User: The target is the DUF2059 domain-containing protein from Moraxella macacae.

Target sequence: MVSINSHAITTNISQEKLNAAKQLIAIDGSTQSIQEANKVVIQQMKQSLPYAPKEFFNKLQQRLNQVDYTSQLANIYAETLTTEELQKLTELYSSPVGKSIAGKTSDLTKKLAQQQVKITEDIIQKTAQEFGQ

Starting binder: SNRARSFIKGQRYKAAAALFLEFFPDGDDEDSRELRRIFTETIRLIDELSRVIRDPDGDDEEIRRLMAEIERLNREAGPVLRRIVDQ

In silico complex, binder last:
């Protein structure tokens, strides 16, 4: 019998739960969604840093492509959801409907990030009107 | 107006600097430290610019001086970014 080790008090999350989180993250579209949001962020940076060479943004994109988002998200998932919830979501996202949801969530994330950029610009423009006239 | 234009431009520089500082990984090399210094100082100057813009008695010459210094700092970042890319 493998006891959950009481001497591992420096971690709040079992390896079994982290593995369950990683299994879900692999199929729920979350890493693809982060990658889409990163593209929007880089486009925003290009517009705001006119003195940066184009190759800088290519290198930044390459570095972001190397990030292991699964490992970074696993702690967040495991702290937020129970093991049963992780397992149920994995069952959902393994289904044809779940796969469809995962793909649409990634597309929706891109659109929401683009909308947030537009909202921020609108706030800046509206705030600037206080200084006109 | 000049205040409105300066505010918009300042906020765009601030957003870019903040995104850089949050998004670009830390490095121990001299160029990475210089970029962090440049963008950190840029944010500080933009916060000061915003205070002067919001002050009805604020001096338009001070706004121009702060904008020029912010522009100079952002121009200085170009060669540093180029060196990082060339590595």
């Amino acid at each position: 019998m493998v006891s959950i080790n009481s001497h591992a008090i420096t971690t709040n999350i079992s390896q079994e739960k982290l593995n369950a989180a990683k299994q879900l993250i692999a199929i729920d579209g979350s890493t693809q969604s982060i990658q889409e949001a990163n593209k929007v962020v880089i486009q925003q940076m290009k517009q705001s840093l006119p003195y940066a060479p184009k190759e800088f943004f290519n290198k930044l994109q390459q570095r972001l492509n190397q990030v292991d988002y699964t490992s970074q998200l696993a702690n967040i998932y495991a702290e937020t959801l129970t093991t049963e919830e992780l397992q149920k979501l994995t069952e959902l996202y393994s289904s044809p409907v779940g796969k469809s949801i995962a793909g649409k969530t990634s597309d929706l994330t891109k659109k929401l990030a683009q909308q947030q950029v537009k909202i921020t610009e609108d706030i800046i423009q509206k705030t600037a009107q206080e200084f006109g006239q | 107006s000049n205040r409105a234009r300066s505010f918009i431009k300042g906020q765009r520089y601030k957003a870019a600097a903040a995104l850089f500082l949050e998004f670009f990984p830390d490095g121990d090399d001299e160029d990475s430290r210089e970029l962090r210094r440049i963008f950190t100082e840029t944010i500080r100057l933009i916060d000061e610019l915003s205070r002067v813009i919001r002050d009805p008695d604020g001096d338009d010459e001070e706004i121009r001086r702060l904008m020029a210094e912010i522009e100079r700092l952002n121009r200085e970042a170009g060669p540093v970014l180029r060196r990082i890319v060339d590595q």

All structures and binding effects here are computed predictions, not experimental findings.

Binder N74, in helix 3, rests against target Y51. Does N74→H improve predicted affinity?

Expert: No, predicted affinity is about steady, so the starting binder remains the working design. Histidine adds a hydrogen bond to target Y51, but binder R75 loses contact with that ring, perhaps cancelling the gain.

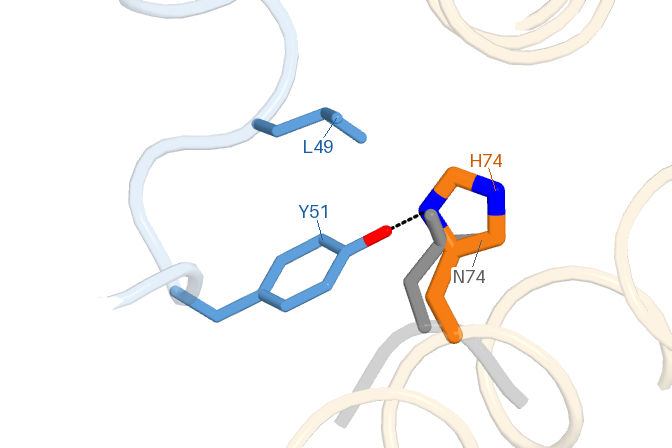
N74→H beside target L49 and Y51, with the old side chain gray, the new one orange and target residues blue. Dashes in these pictures mark polar contacts in a single prediction; some don't hold up in repeat predictions, and the text doesn't count them.

User: Binder F20, in helix 1, touches target F56. True or false: F20→Q weakens predicted binding.

Expert: True, the mutant is predicted to bind far less well. It cannot be placed reliably, probably because a polar amide suits this hydrophobic patch poorly.

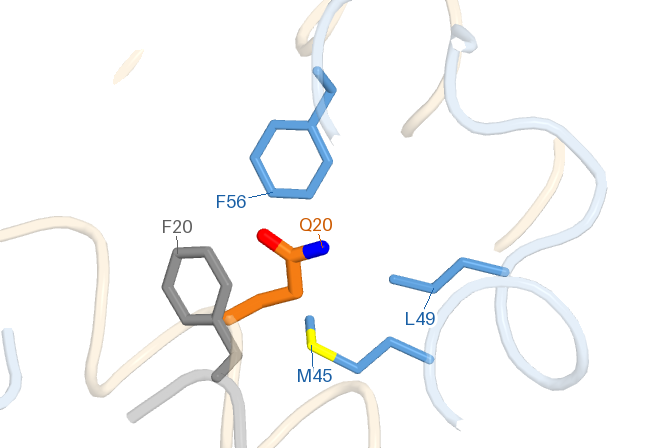
F20→Q near target M45, L49 and F56.

User: Binder I53, in helix 2, meets target F131. Does I53→V cost anything?

Expert: Yes, predicted binding falls, and the binder's placement becomes uncertain. Valine is one carbon smaller and may reach the ring less well.

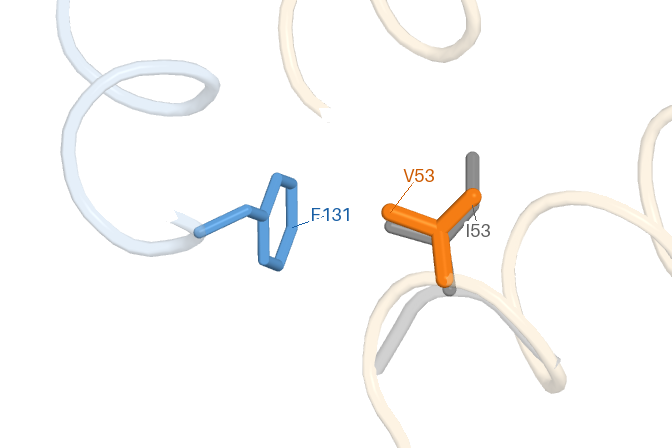
I53→V beside target F131.

User: Binder A16 touches target S48 and L49, binder F24 meets target F56 and R63, and binder I84 makes a backbone hydrogen bond to target K59. Would you expect A16→T/F24→W/I84→E to loosen the hold?

Expert: Yes, the modelled hold loosens greatly, leaving no dependable arrangement. Added bulk or charge could be responsible, but the substitutions cannot be judged separately.

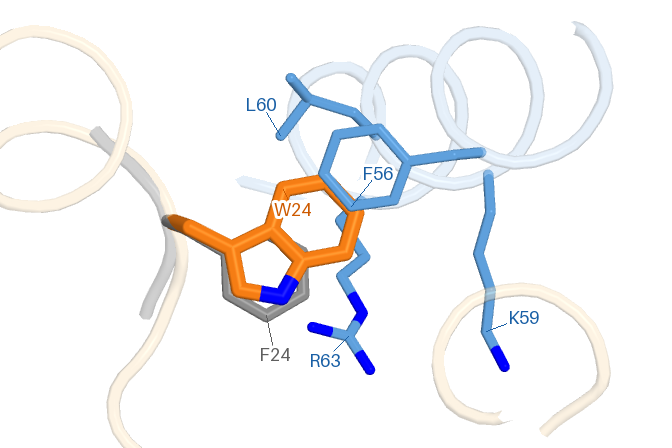
F24→W laid onto the earlier design's pose, near target F56, K59, L60 and R63.

User: What is the net effect of F24→L alone, at that loop position against target F56 and R63?

Expert: Essentially none is predicted. Leucine keeps target F56 but loses R63, while binder F20 gains target L49, suggesting that a smaller hydrophobic residue can be accommodated.

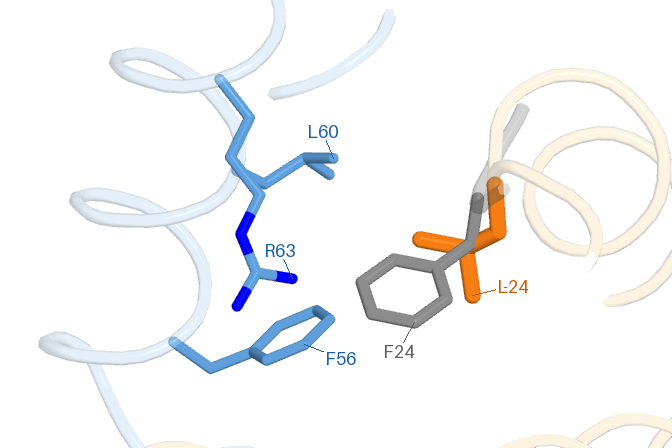
F24→L near target F56, L60 and R63.

User: Binder F7, in helix 1, lies against target T127, A128 and F131. Does F7→Y improve predicted affinity?

Expert: Yes, predicted affinity improves, and this becomes the working design. Tyrosine keeps the same partners, while binder S1 gains target Q133 and binder N74 hydrogen-bonds to target Y51. The added hydroxyl shows no bond of its own, so the local contacts leave the gain unexplained.

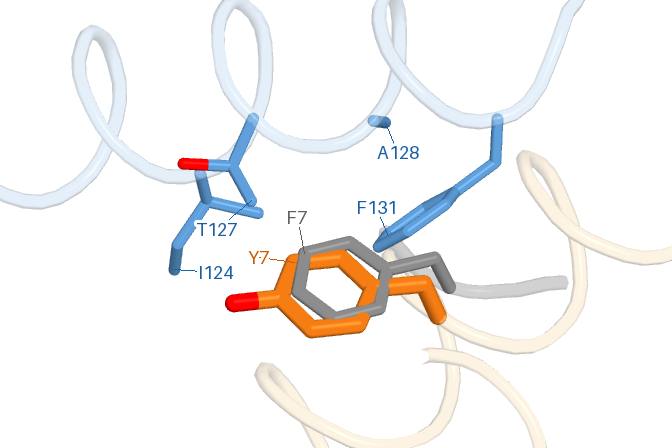
F7→Y among target I124, T127, A128 and F131.

User: True or false: with I53→L, at the contact with target F131, predicted binding falls below the working design's.

Expert: False; it is predicted to bind about as well, and isoleucine stays. Leucine still reaches target F131, and presumably preserves the bulk that valine lacks.

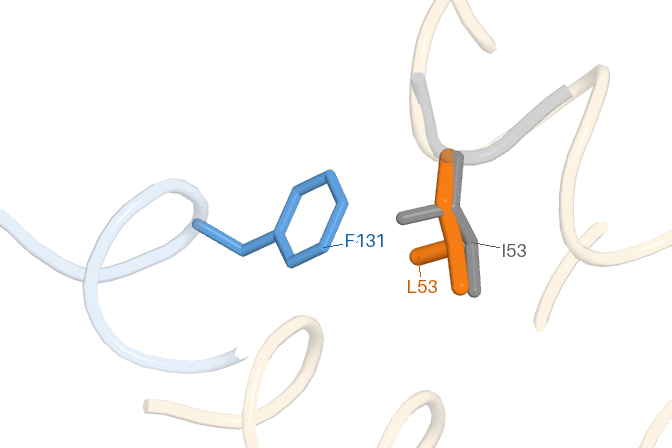
I53→L beside target F131.

User: Binder S1 hydrogen-bonds to the backbone of target F131, and binder A4 touches target A128. Binder R12 grazes target S48 and Q125, as binder R82 does target P53. Does S1→A/A4→G/R12→Y/R82→L cost anything?

Expert: Yes, much predicted binding is lost, and no convincing complex emerges. Glycine may destabilize helix 1, and two positive charges disappear, but neither effect is isolated.

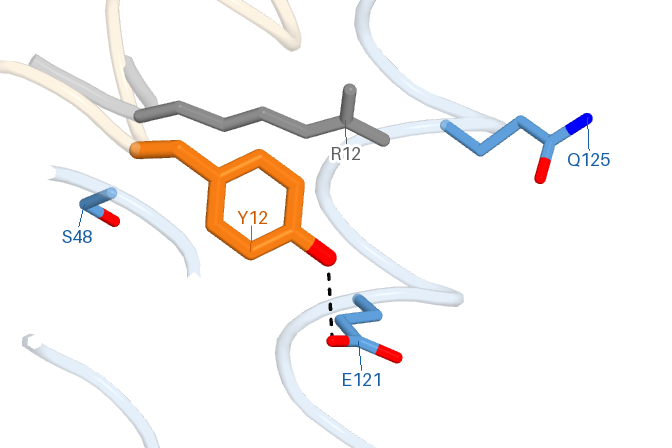
R12→Y near target S48, E121 and Q125.

User: In helix 1, binder Y7 contacts target T127, A128 and F131, binder A16 meets target S48 and L49, and binder F20 touches target M45 and F56. Would you expect Y7→S/A16→L/F20→L to loosen the hold?

Expert: Yes, the predicted hold is far looser, and the binder has no clear position. Losing the ring at position 7 or crowding position 16 are plausible causes, though neither is tested alone.

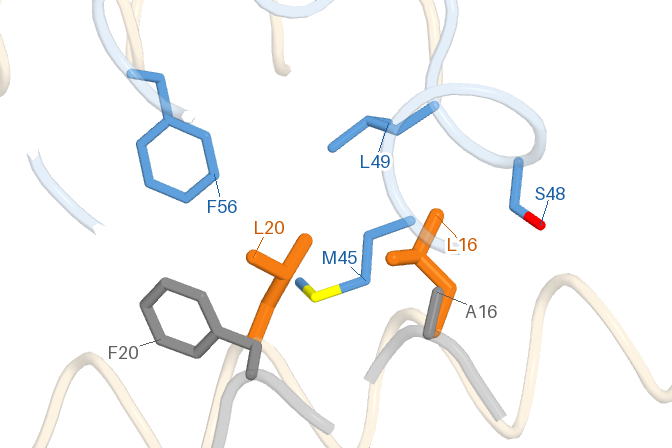
A16→L/F20→L near target M45, S48, L49 and F56.

User: Binder Q11, in helix 1, leans on target I124. What is the net effect of Q11→M?

Expert: A large net loss in predicted binding, with no reliable placement. Methionine would seem a natural partner for isoleucine, so this contact does not explain the loss.

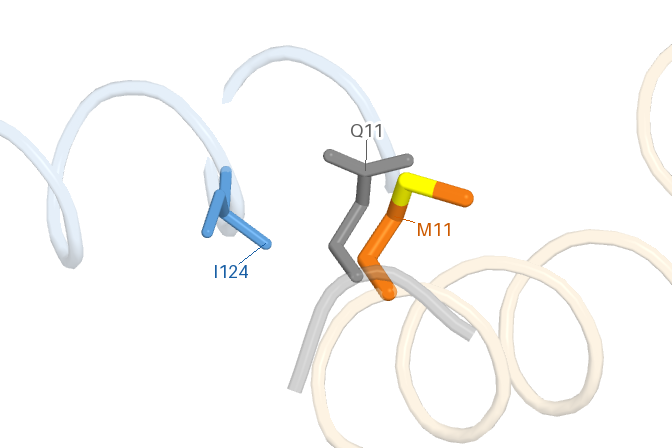
Q11→M beside target I124.

User: Binder L19, in helix 1, touches target V41, Q44 and M45. Binder G27, in a loop, has no steady partner, and binder N74 hydrogen-bonds to target Y51. Does L19→R/G27→D/N74→H improve predicted affinity?

Expert: Yes, predicted affinity improves, and all three enter the working design. Binder D27 forms a salt bridge with target R63, binder R19 keeps target V41 and M45, and binder H74 only brushes target L49. The new charge pair may contribute, but its share is unknown.

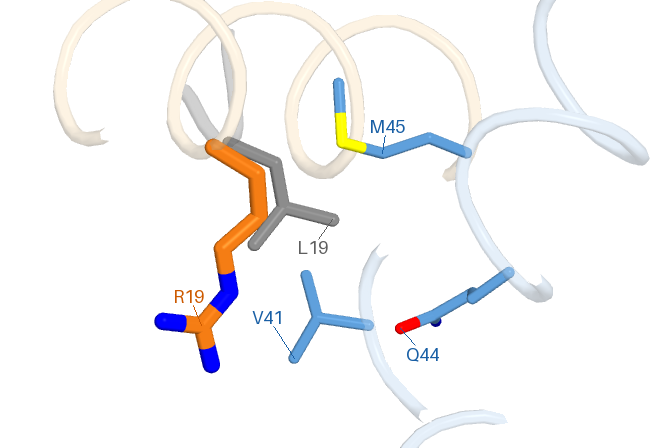
L19→R near target V41, Q44 and M45.

User: Binder I8 meets target I124 and A128, and binder A16 touches target L49. Binder R19 lies on target V41 and M45, and binder L81 on target A52, P53 and F56. True or false: I8→R/A16→E/R19→Q/L81→A weakens predicted binding.

Expert: True, predicted binding is much weaker. Binder E16 and Q19 hydrogen-bond to target S48 and Q44 respectively, and binder R8 keeps both partners, but binder A81 retains only target F56. The new polar bonds may not repay the lost hydrophobic surface.

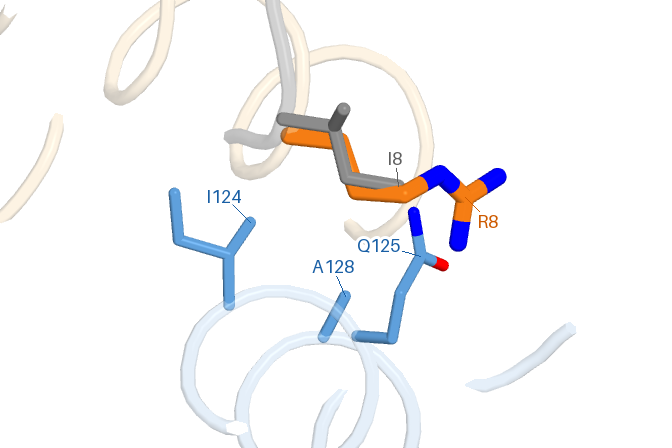
I8→R near target I124, Q125 and A128.

User: Binder F23, in helix 1, nestles among target N38, V41, M45, L60 and L64. Binder D27 and R82 form salt bridges with target R63 and E55 respectively. Does F23→S/D27→S/R82→F cost anything?

Expert: Yes, the predicted cost is heavy, and the complex becomes uncertain. Removing a well-surrounded ring and two charge pairs together probably takes away too much support.

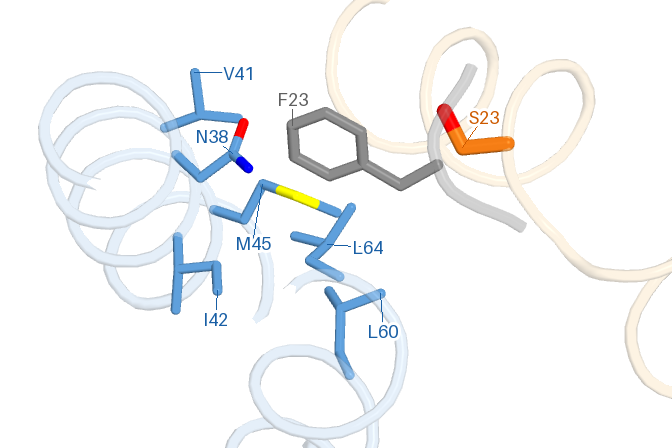
F23→S among target N38, V41, I42, M45, L60 and L64.

User: Binder R3 skims target F131, binder R19 rests on target V41 and M45, and binder I84, in helix 3, makes a backbone hydrogen bond to target K59. Would you expect R3→V/R19→I/I84→W to loosen the hold?

Expert: Yes, the computed hold loosens sharply. Those contacts all survive, and tryptophan adds packing against target F56 and K59. Binder F23 loses target L60, but that hardly explains so large a drop.

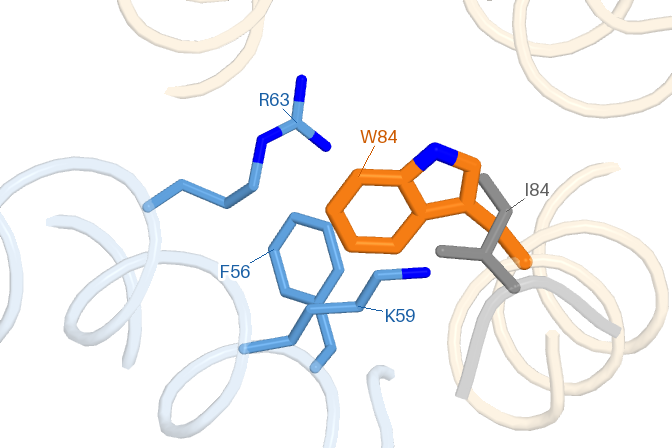
I84→W near target F56, K59 and R63.

User: Binder A4, in helix 1, sits against target A128. What is the net effect of A4→S?

Expert: No appreciable effect is predicted, so the working design stands. Serine adds a hydrogen bond to the backbone of target A128, which may merely offset the cost of taking its hydroxyl out of water.

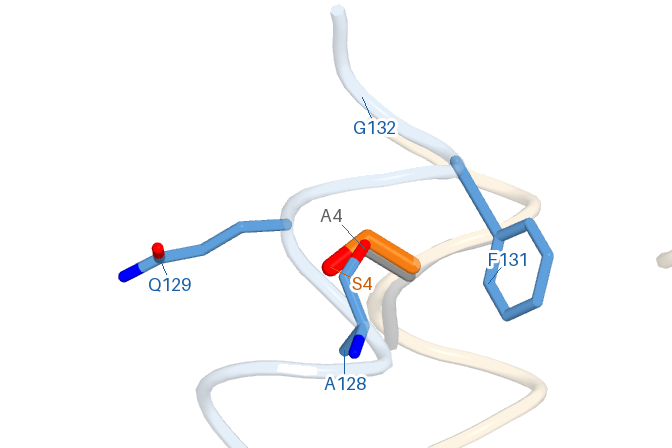
A4→S near target A128, Q129, F131 and G132.

User: Binder A4 still touches target A128, while binder S6 has no steady partner. Binder F20 meets target F56, and binder V85, in helix 3, meets target E55 and F56. Does A4→S/S6→D/F20→V/V85→A improve predicted affinity?

Expert: Yes, predicted affinity rises, making this the working design. Binder S4 hydrogen-bonds to the backbone of target A128 and G132, binder D6 still lacks a partner, and binder A85 keeps its contacts. Binder V20 only grazes target M45 and L49, while binder F39 and E71 gain target L49 and Y51 respectively. Smaller side chains may let the helices settle differently, but no single substitution can be credited.

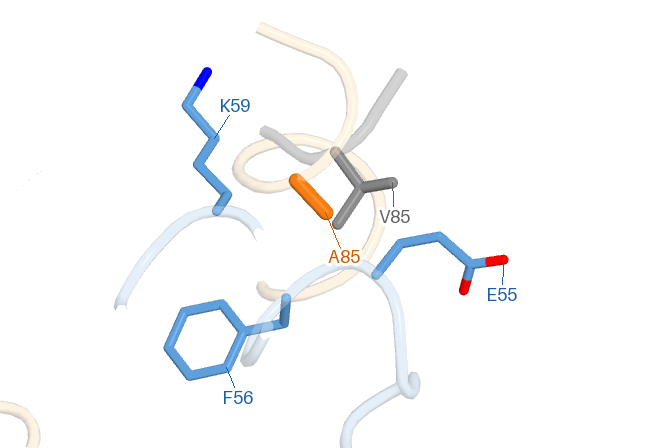
V85→A near target E55, F56 and K59.

User: Binder A16 and F39 both touch target L49, binder F23 contacts target V41, M45, L60 and L64, and binder D27 pairs with target R63. True or false: A16→E/F23→Y/D27→N/F39→M weakens predicted binding.

Expert: True, it is predicted to bind far less well, with no trustworthy placement. Polar groups beside hydrophobic surfaces and the missing charge at position 27 could each contribute.

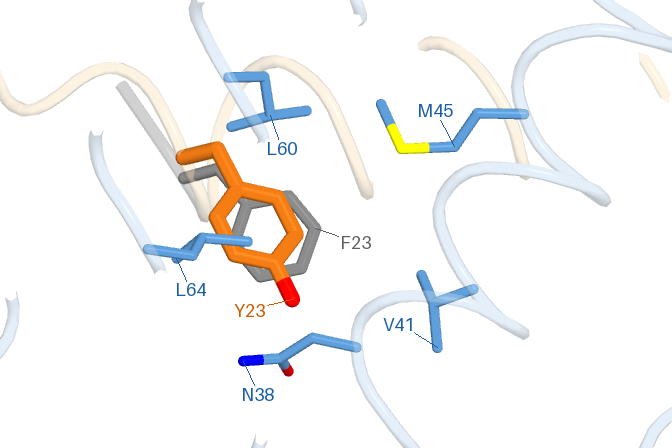
F23→Y laid onto the earlier design's pose, among target N38, V41, M45, L60 and L64.

User: Binder E71, in helix 3, touches and hydrogen-bonds to target Y51. Does E71→D cost anything?

Expert: No, predicted binding roughly holds, and glutamate stays. The shorter aspartate scarcely reaches target Y51, suggesting that this hydrogen bond is dispensable.

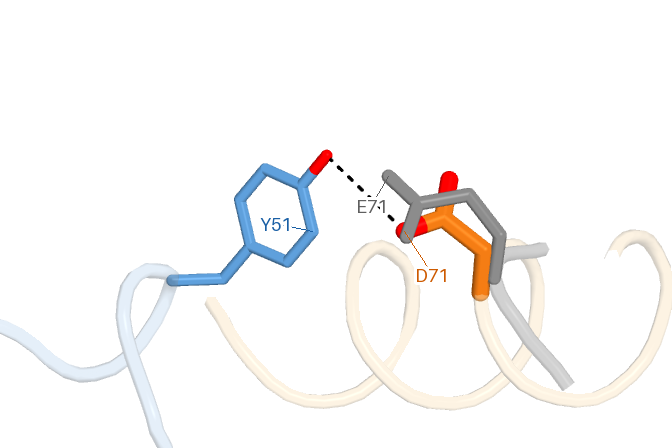
E71→D beside target Y51.

User: Which design is best overall, and what does this target want from a binder?

Expert: The best carries A4→S/S6→D/F7→Y/L19→R/F20→V/G27→D/N74→H/V85→A. It is predicted to bind far better than the start, with a confidently modelled interface.

Final binder: SNRSRDYIKGQRYKAAAARVLEFFPDDDDEDSRELRRIFTETIRLIDELSRVIRDPDGDDEEIRRLMAEIERLHREAGPVLRRIADQ

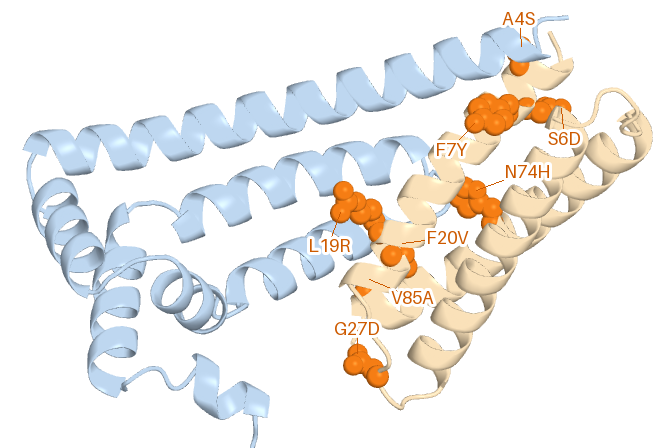
The whole final complex, with the target pale blue, the binder pale orange and side chains that differ from the start as orange spheres.

The predictions favor tyrosine at binder position 7, against target T127, A128 and F131, the only gain traced to a single substitution. Nearby, they favor isoleucine or leucine at binder position 53 against target F131, and glutamine at binder position 11 against target I124.

The target's hydrophobic surface around V41, M45, F56, L60 and L64 is covered largely by binder F23 and F24, with leucine tolerated at 24. Binder position 20 appears to need a nonpolar residue, though not necessarily a ring. The best design also pairs binder D27 with target R63, sets binder L81 and A85 against target F56, and surrounds target Y51 with binder E71, H74 and R75.

The predictions argue against Q11→M, F20→Q and I53→V. Every mutant that enlarges binder A16 or replaces binder F23 also fares far worse, though always alongside other substitutions. An extra hydrogen bond alone is no assurance of stronger predicted binding.